Mutating a nanobody against a peptidoglycan-binding domain

The target is a peptidoglycan-binding domain-containing protein from Actinophytocola sp.: MADEPDLELGASSEWVSYLQQMLNHHYGQLVVEEHGSYDEATASAVAHFRQQNGLPEGEHVDFVFWDALLGR

The starting binder is a nanobody (VHH): QVQLQESGGGLVQAGGSLRLSCAASGSISSNFIMTWYRQAPGKQREWVATMLSEDLVTYASSVEGRFTLSRDNAKNTVYLQMNSLKPEDTAVYYCNLFQFKESYWGQGTQVTVSS

Computed backbone of the complex, before any changes:
């Protein structure tokens, strides 16, 4: 099934870099640096995505977030 | 059908402040995204900050704590307040408006920070 991990502020990994790339793609603009560190900018972009897509409020990434971001 | 006009650039000494404006006219949606980029001579364009909504702004790490975005909805204008300026901030600053999968760019405004 989906293998994307939960991510939150302070995480560092290639999955965080992938998240950042997908966020920038979604917004059509750079909204975060794609450096693989879940920084404050990443948390803010996640929170905004959650608001705009009717997800529960938060600054974290879980499977519902991945499903929405990836169009599943 | 969207026009962007940057203003507020100039020459300032290190430690000083400037406020840039990006005024948008034309068919502007309520869901537009406004982004500032900058480009120094001989360098790649660098992301500075993005206003995702009135309450949600993201900043590049190099400017966080020194630069602040704000918005005047009545004028369709976004402001970039730049404090504690450094010579490294010298660049042409461009605003970008993104709506309905289309990007619009301004002409740029020069910021020069002398030591």
């Amino acid at each position: 099934m989906a293998d994307e991990p939960d991510l939150e502020l302070g995480a560092s990994s290639e999955w965080v870099s992938y998240l950042q790339q997908m966020l920038n793609h979604h917004y059509g603009q750079l909204v975060v640096e794609e450096h693989g560190s879940y920084d404050e900018a990443t948390a803010s972009a996640v929170a905004h995505f959650r608001q705009q897509n009717g997800l529960p409020e938060g600054e974290h990434v879980d499977f519902v977030f991945w499903d929405a971001l990836l169009g599943r | 059908q969207v026009q962007l006009q940057e203003s507020g650039g100039g020459l300032v000494q290190a430690g000083g402040s400037l406020r840039l404006s990006c005024a948008a006219s034309g068919s502007i949606s309520s869901n537009f995204i406004m982004t500032w980029y900058r480009q120094a001579p001989g360098k790649q364009r660098e992301w500075v900050a993005t206003m995702l909504s009135e309450d949600l702004v993201t900043y590049a790490s190099s400017v966080e704590g020194r630069f602040t975005l704000s918005r005047d909805n009545a004028k369709n204008t976004v402001y970039l307040q730049m404090n504690s300026l450094k010579p490294e901030d010298t660049a042409v600053y461009y605003c970008n408006l993104f709506q309905f999968k289309e990007s619009y760019w301004g002409q740029g405004t020069q910021v020069t920070v002398s030591s």

The site combines a target loop, G28 through E33, with helical residues Y27, A41, S44, A45, A47, H48 and Q51. Numbering runs sequentially along each chain rather than following an antibody scheme. All structures and binding outcomes here are computed, not measured. Each variant is made from, and compared with, the best design so far, called the parent.

Variant 1. Would V57K+S103D help or hurt the interaction with the target? Result: help, the prediction says. In the binder's CDR3, S103 only grazes target Q29, whereas D103 hydrogen-bonds to it, a carboxylate being a good acceptor for a glutamine amide. Position 57 in CDR2 has no lasting contact as valine or lysine. The new bond is a plausible cause, but neither mutation is tested alone. Both pass into the new parent.

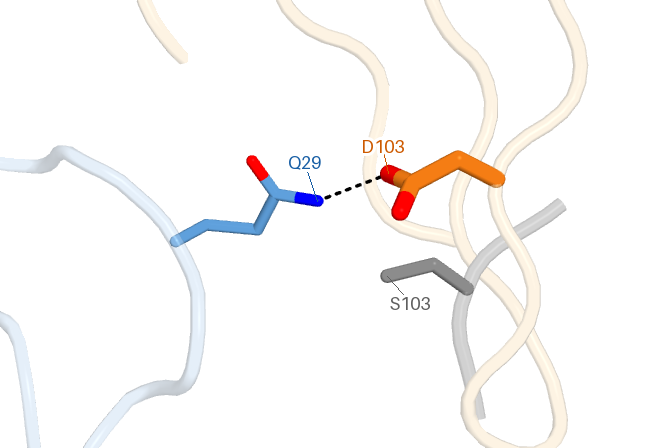
S103D beside target Q29, with the old side chain in gray, the new one in orange and the target in blue. Here and below, any dashes link polar atoms that lie close in one sampled model; the text goes by what most predictions agree on, which may be fewer bonds.

Variant 2. Does N96I disrupt the binder's association with the target? Result: yes, predicted association is severely disrupted. The parent's CDR3 residue N96 just brushes target Q29, and isoleucine makes no stable contact. Binder D103 also loses its hydrogen bond to Q29, although binder T35 gains one. A nonpolar side chain may upset the polar arrangement around that glutamine. The parent stays.

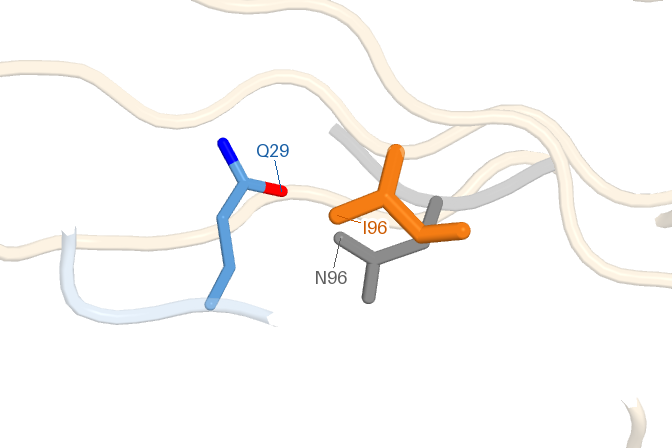
N96I with target Q29.

Variant 3. Is F98W likely to strengthen binding? Result: no, it is predicted to weaken it greatly. In CDR3, F98 rests against target Q29. Tryptophan keeps that contact, reaches G28 and hydrogen-bonds to the backbone of target Y27. These added contacts do not explain the loss, though the larger ring may be hard to accommodate. F98 is retained.

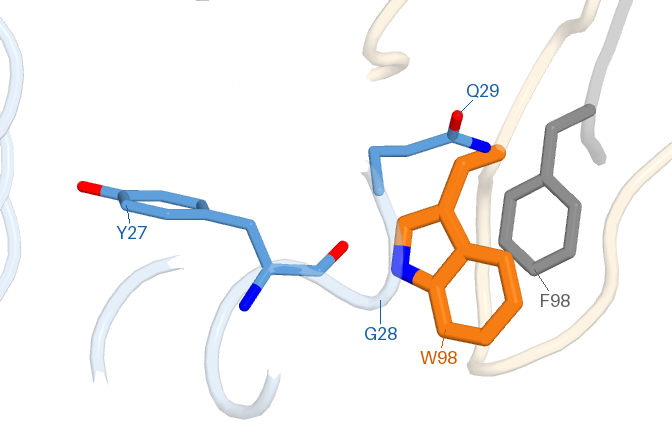
F98W with target Y27, G28 and Q29.

Variant 4. Consider Y59F. Does it raise, lower or preserve binding? Result: it raises predicted binding. The mutation removes a hydroxyl from a CDR2 ring that has only glancing contact with target A41, before and after. The contacts offer no reason for the gain. F59 joins the parent.

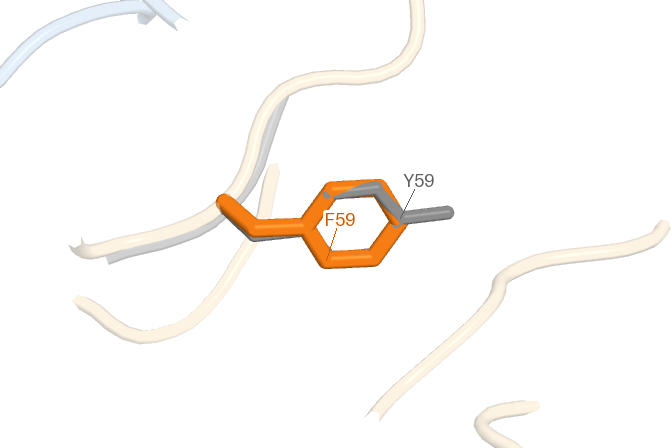
Y59F, with no target residue near enough to be drawn.

Variant 5. Does T50V strengthen the binder's hold on the target? Result: no, modelled binding gets much weaker. T50 in CDR2 hydrogen-bonds to the backbone of target L30 and lies against V31. Valine has nearly the same shape, with a methyl replacing the hydroxyl, so it keeps the V31 contact but loses the bond. The binder shifts, and its T58 comes away from V31. The hydroxyl appears to anchor the binder on the loop, and T50 stays.

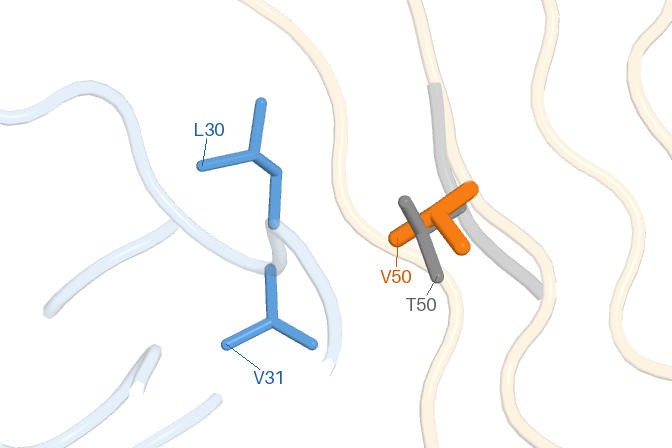
T50V with target L30 and V31.

Variant 6. Is L56I a good or bad idea for binding? Result: a good idea, as predicted affinity rises. In CDR2, L56 contacts target Y27, S44, A45 and H48, while isoleucine keeps only S44 and H48. Elsewhere, binder I33 trades target Q29 for Y27, and binder T35 and Y37 gain hydrogen bonds to Q29. Binder T58 loses contact with target V31, as does binder E64 with target E40. Moving the side chain's branch point may let the wider interface settle more favorably. I56 is carried forward.

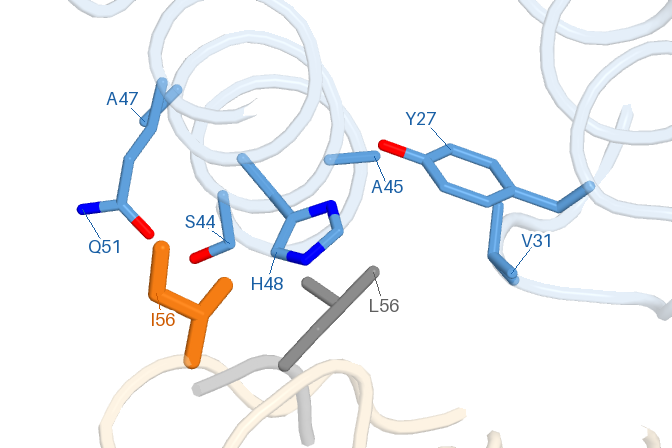
L56I with nearby target residues, including Y27, S44, A45 and H48.

Variant 7. Would S53K help or hurt the interaction? Result: hurt, and badly, according to the prediction. The small CDR2 residue S53 makes only faint contact with target H48. With lysine, the complex has no reliable placement, so there are no new contacts to read. A long side chain may disturb this stretch of CDR2. The parent is kept.

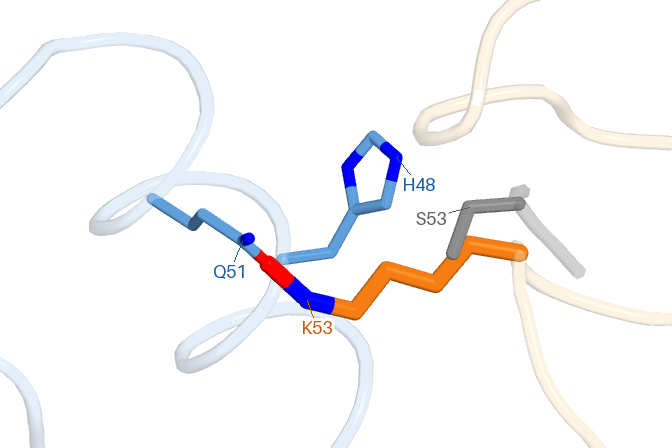
S53K with target H48 and Q51.

Variant 8. Does L52Y disrupt association? Result: yes, heavily, in the model. L52 in CDR2 nestles against target Y27 and H48, and its backbone hydrogen-bonds to H48. The tyrosine variant cannot be placed with confidence. A large, flat ring probably fits poorly in a space that suits leucine. L52 stays.

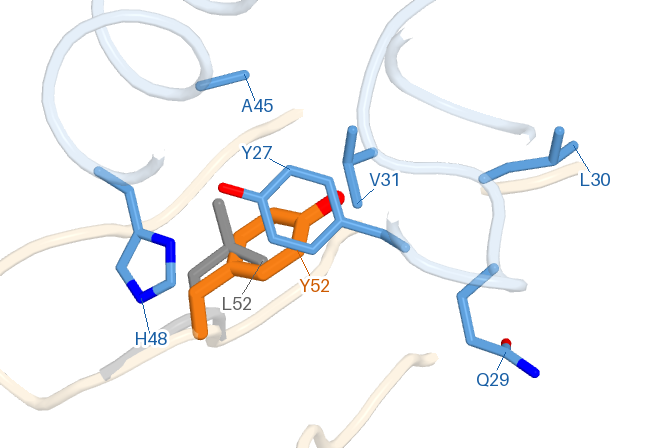
L52Y laid onto the parent's pose, with target residues including Y27, V31 and H48.

Variant 9. Is L52H likely to strengthen binding? Result: no, a much weaker interaction is expected. Histidine is smaller than tyrosine, but still flat and more polar than leucine. Again no dependable binding arrangement emerges, suggesting that a smaller ring cannot reproduce leucine's fit against target Y27 and H48. The parent is unchanged.

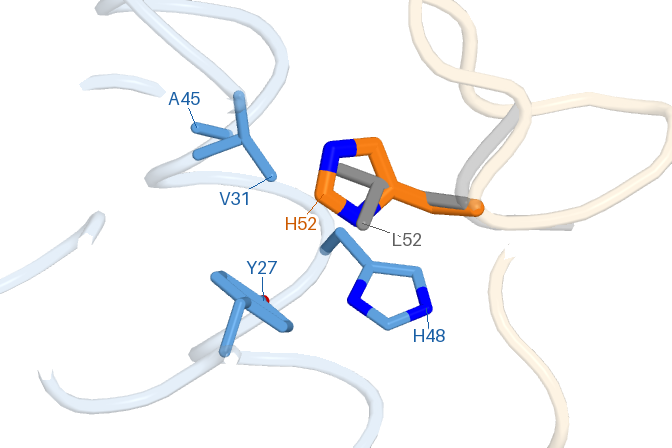
L52H laid onto the parent's pose, with target Y27, V31, A45 and H48.

Variant 10. Consider S53L. Does binding rise, fall or hold? Result: predicted binding falls steeply. Leucine replaces the serine at the edge of target H48, and the binder's position becomes uncertain. Since a neutral side chain fares poorly just as lysine does, added bulk or the loss of serine's hydroxyl is a likelier cause than charge. S53 stays.

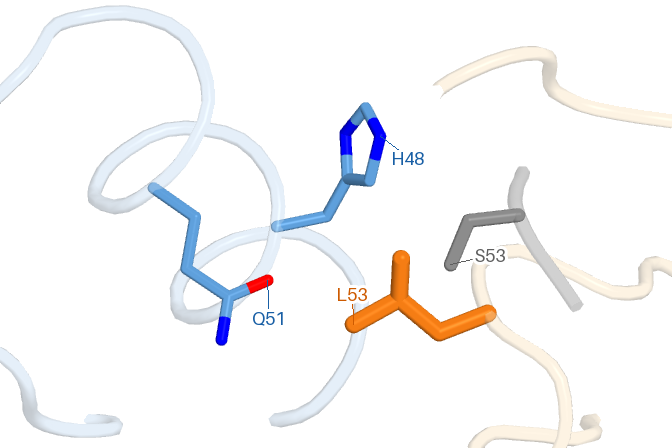
S53L with target H48 and Q51.

Variant 11. Does L52Y+S53D strengthen the binder's hold? Result: no, computed binding is far weaker. Both CDR2 residues beside target H48 change, and no trustworthy arrangement results. L52Y is already damaging alone, so this shows only that aspartate does not rescue it. Neither mutation is kept.

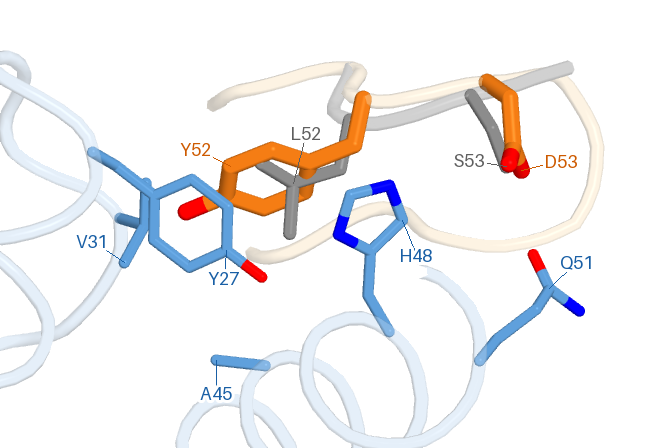
L52Y+S53D laid onto the parent's pose, with target residues including Y27, H48 and Q51.

Variant 12. Is L52I+F98Y a good or bad idea? Result: a bad idea, with a large predicted drop in binding. I52 still meets target Y27 and H48 and adds V31, but the backbone hydrogen bond to H48 disappears. In CDR3, Y98 lies against target G28 and Q29 just as F98 does. The missing bond may matter, but so may the added hydroxyl, and the pair cannot be separated. The parent stands.

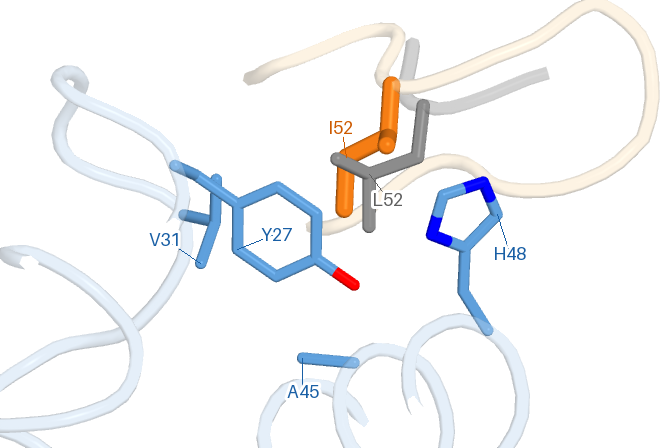
L52I with target Y27, V31, A45 and H48.

Variant 13. Would T50I help or hurt? Result: hurt, by a wide margin in the prediction. Like valine, isoleucine lacks the hydroxyl that bonds to the backbone of target L30. It is also bulkier, and this time the complex has no convincing arrangement. Both substitutions point to the value of that hydrogen bond. T50 remains.

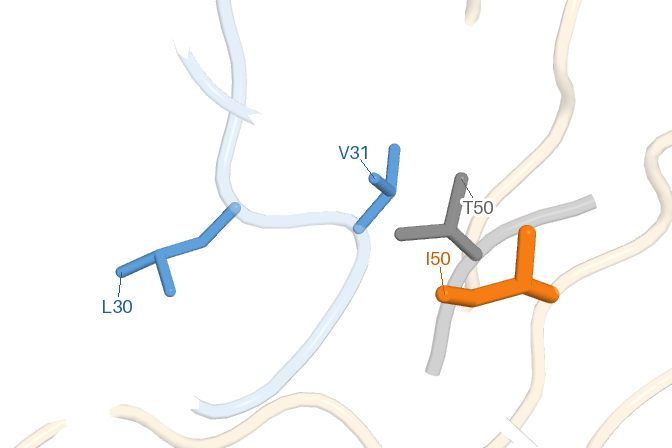
T50I with target L30 and V31.

Variant 14. Does S53M+T58P disrupt association? Result: yes, modelled association suffers severely. In CDR2, T58 hydrogen-bonds to the backbone of target V31 and contacts A41 and A45. Proline has neither a hydroxyl nor a backbone NH to offer, while methionine puts another large side chain at position 53. The binder cannot be reliably positioned, and either mutation could be responsible. Both are dropped.

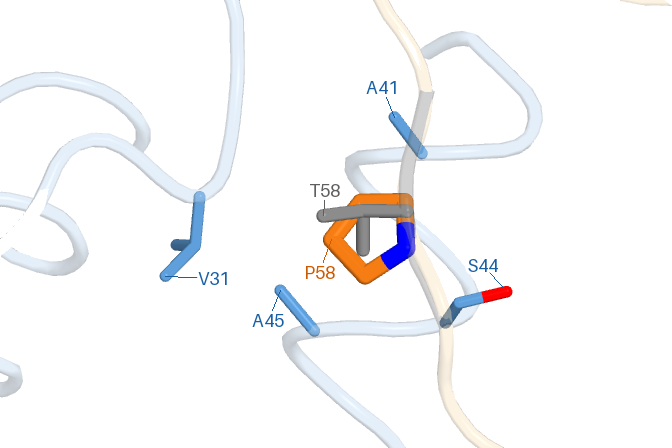
T58P laid onto the parent's pose, with target V31, A41, S44 and A45.

Variant 15. Is L52N+N96D likely to strengthen binding? Result: no, it is expected to weaken it considerably. Asparagine makes the CDR2 contact with target Y27 and H48 polar. In CDR3, N96 hydrogen-bonds to target Q29 in the current parent, and aspartate replaces its amide with a negative charge. The model finds no firm placement, and the effects cannot be told apart. The parent is kept.

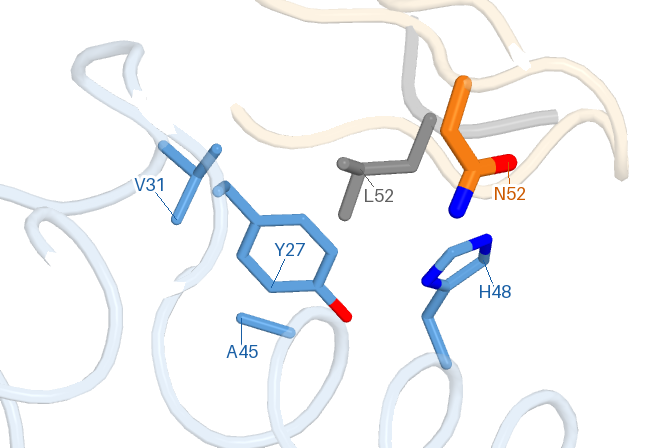
L52N laid onto the parent's pose, with target Y27, V31, A45 and H48.

Variant 16. Consider L52V. Does it raise, lower or preserve binding? Result: it sharply lowers predicted binding. Valine is hydrophobic but shorter than leucine, and branches closer to the backbone. The loss of a reliable binding arrangement suggests that the surface formed by target Y27 and H48 calls for leucine's shape as well as its nonpolar character. L52 stays.

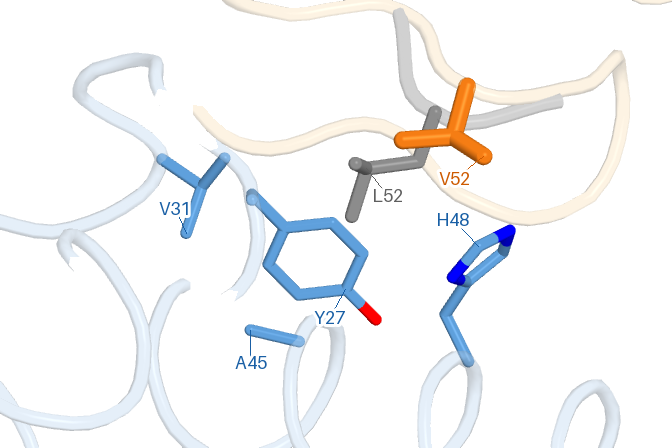
L52V laid onto the parent's pose, with target Y27, V31, A45 and H48.

Variant 17. Does K57T strengthen the binder's hold? Result: no, predicted binding stays roughly where it is. Lysine and threonine at this CDR2 position both merely skim target S44, while binder I33 regains contact with target Q29. The positive charge seems dispensable, which hints that D103 drives the gain in variant 1 without proving it. The parent keeps K57.

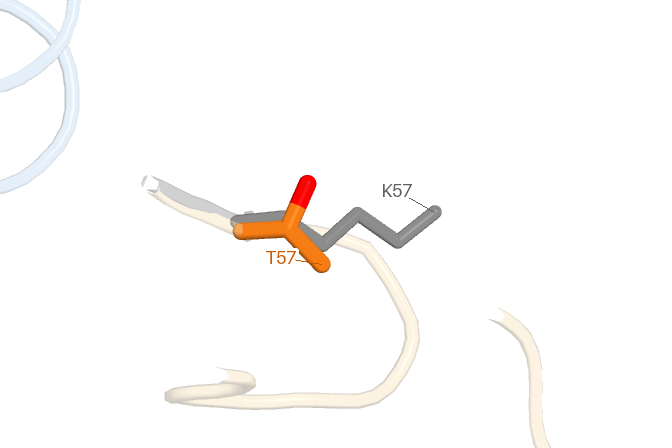
K57T, with no target residue near enough to be drawn.

The best design overall is variant 6, carrying L56I+V57K+Y59F+S103D. It is predicted to bind far better than the start, with a confidently modelled interface: QVQLQESGGGLVQAGGSLRLSCAASGSISSNFIMTWYRQAPGKQREWVATMLSEDIKTFASSVEGRFTLSRDNAKNTVYLQMNSLKPEDTAVYYCNLFQFKEDYWGQGTQVTVSS

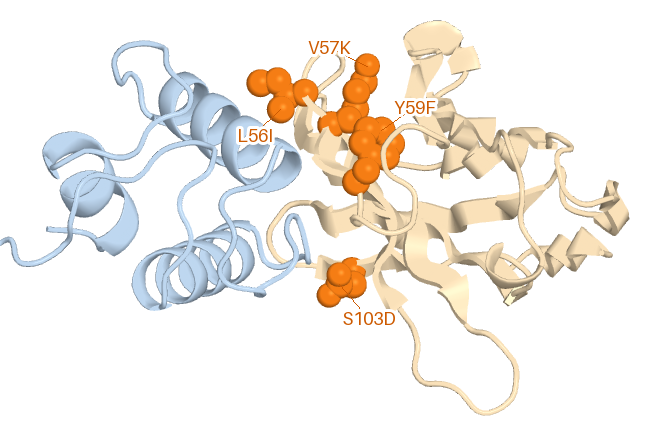
The final complex, with the target in pale blue, the binder in pale orange and side chains that differ from the start as orange spheres.

What does this target want from a binder? Along its loop, the predictions favor polar partners. Binder T35, Y37, N96 and D103 hydrogen-bond to target Q29, while F98 lies against G28 and Q29. Binder Y37, W47 and T50 bond to the backbone of target L30, T58 to the backbone of V31, and S61 to E33. W47 also covers L30 through E33, though these framework residues are never varied here.

Against the helices, the predictions favor aliphatic side chains of particular shapes: leucine at binder position 52 for target Y27 and H48, and isoleucine at 56 for S44 and H48, with I33 also meeting Y27. They favor keeping serine at 53 and prefer phenylalanine to tyrosine at 59, while 57 accepts lysine or threonine. They disfavor nonpolar replacements for T50 or N96, rings or valine at 52, larger side chains at 53, and tryptophan at 98.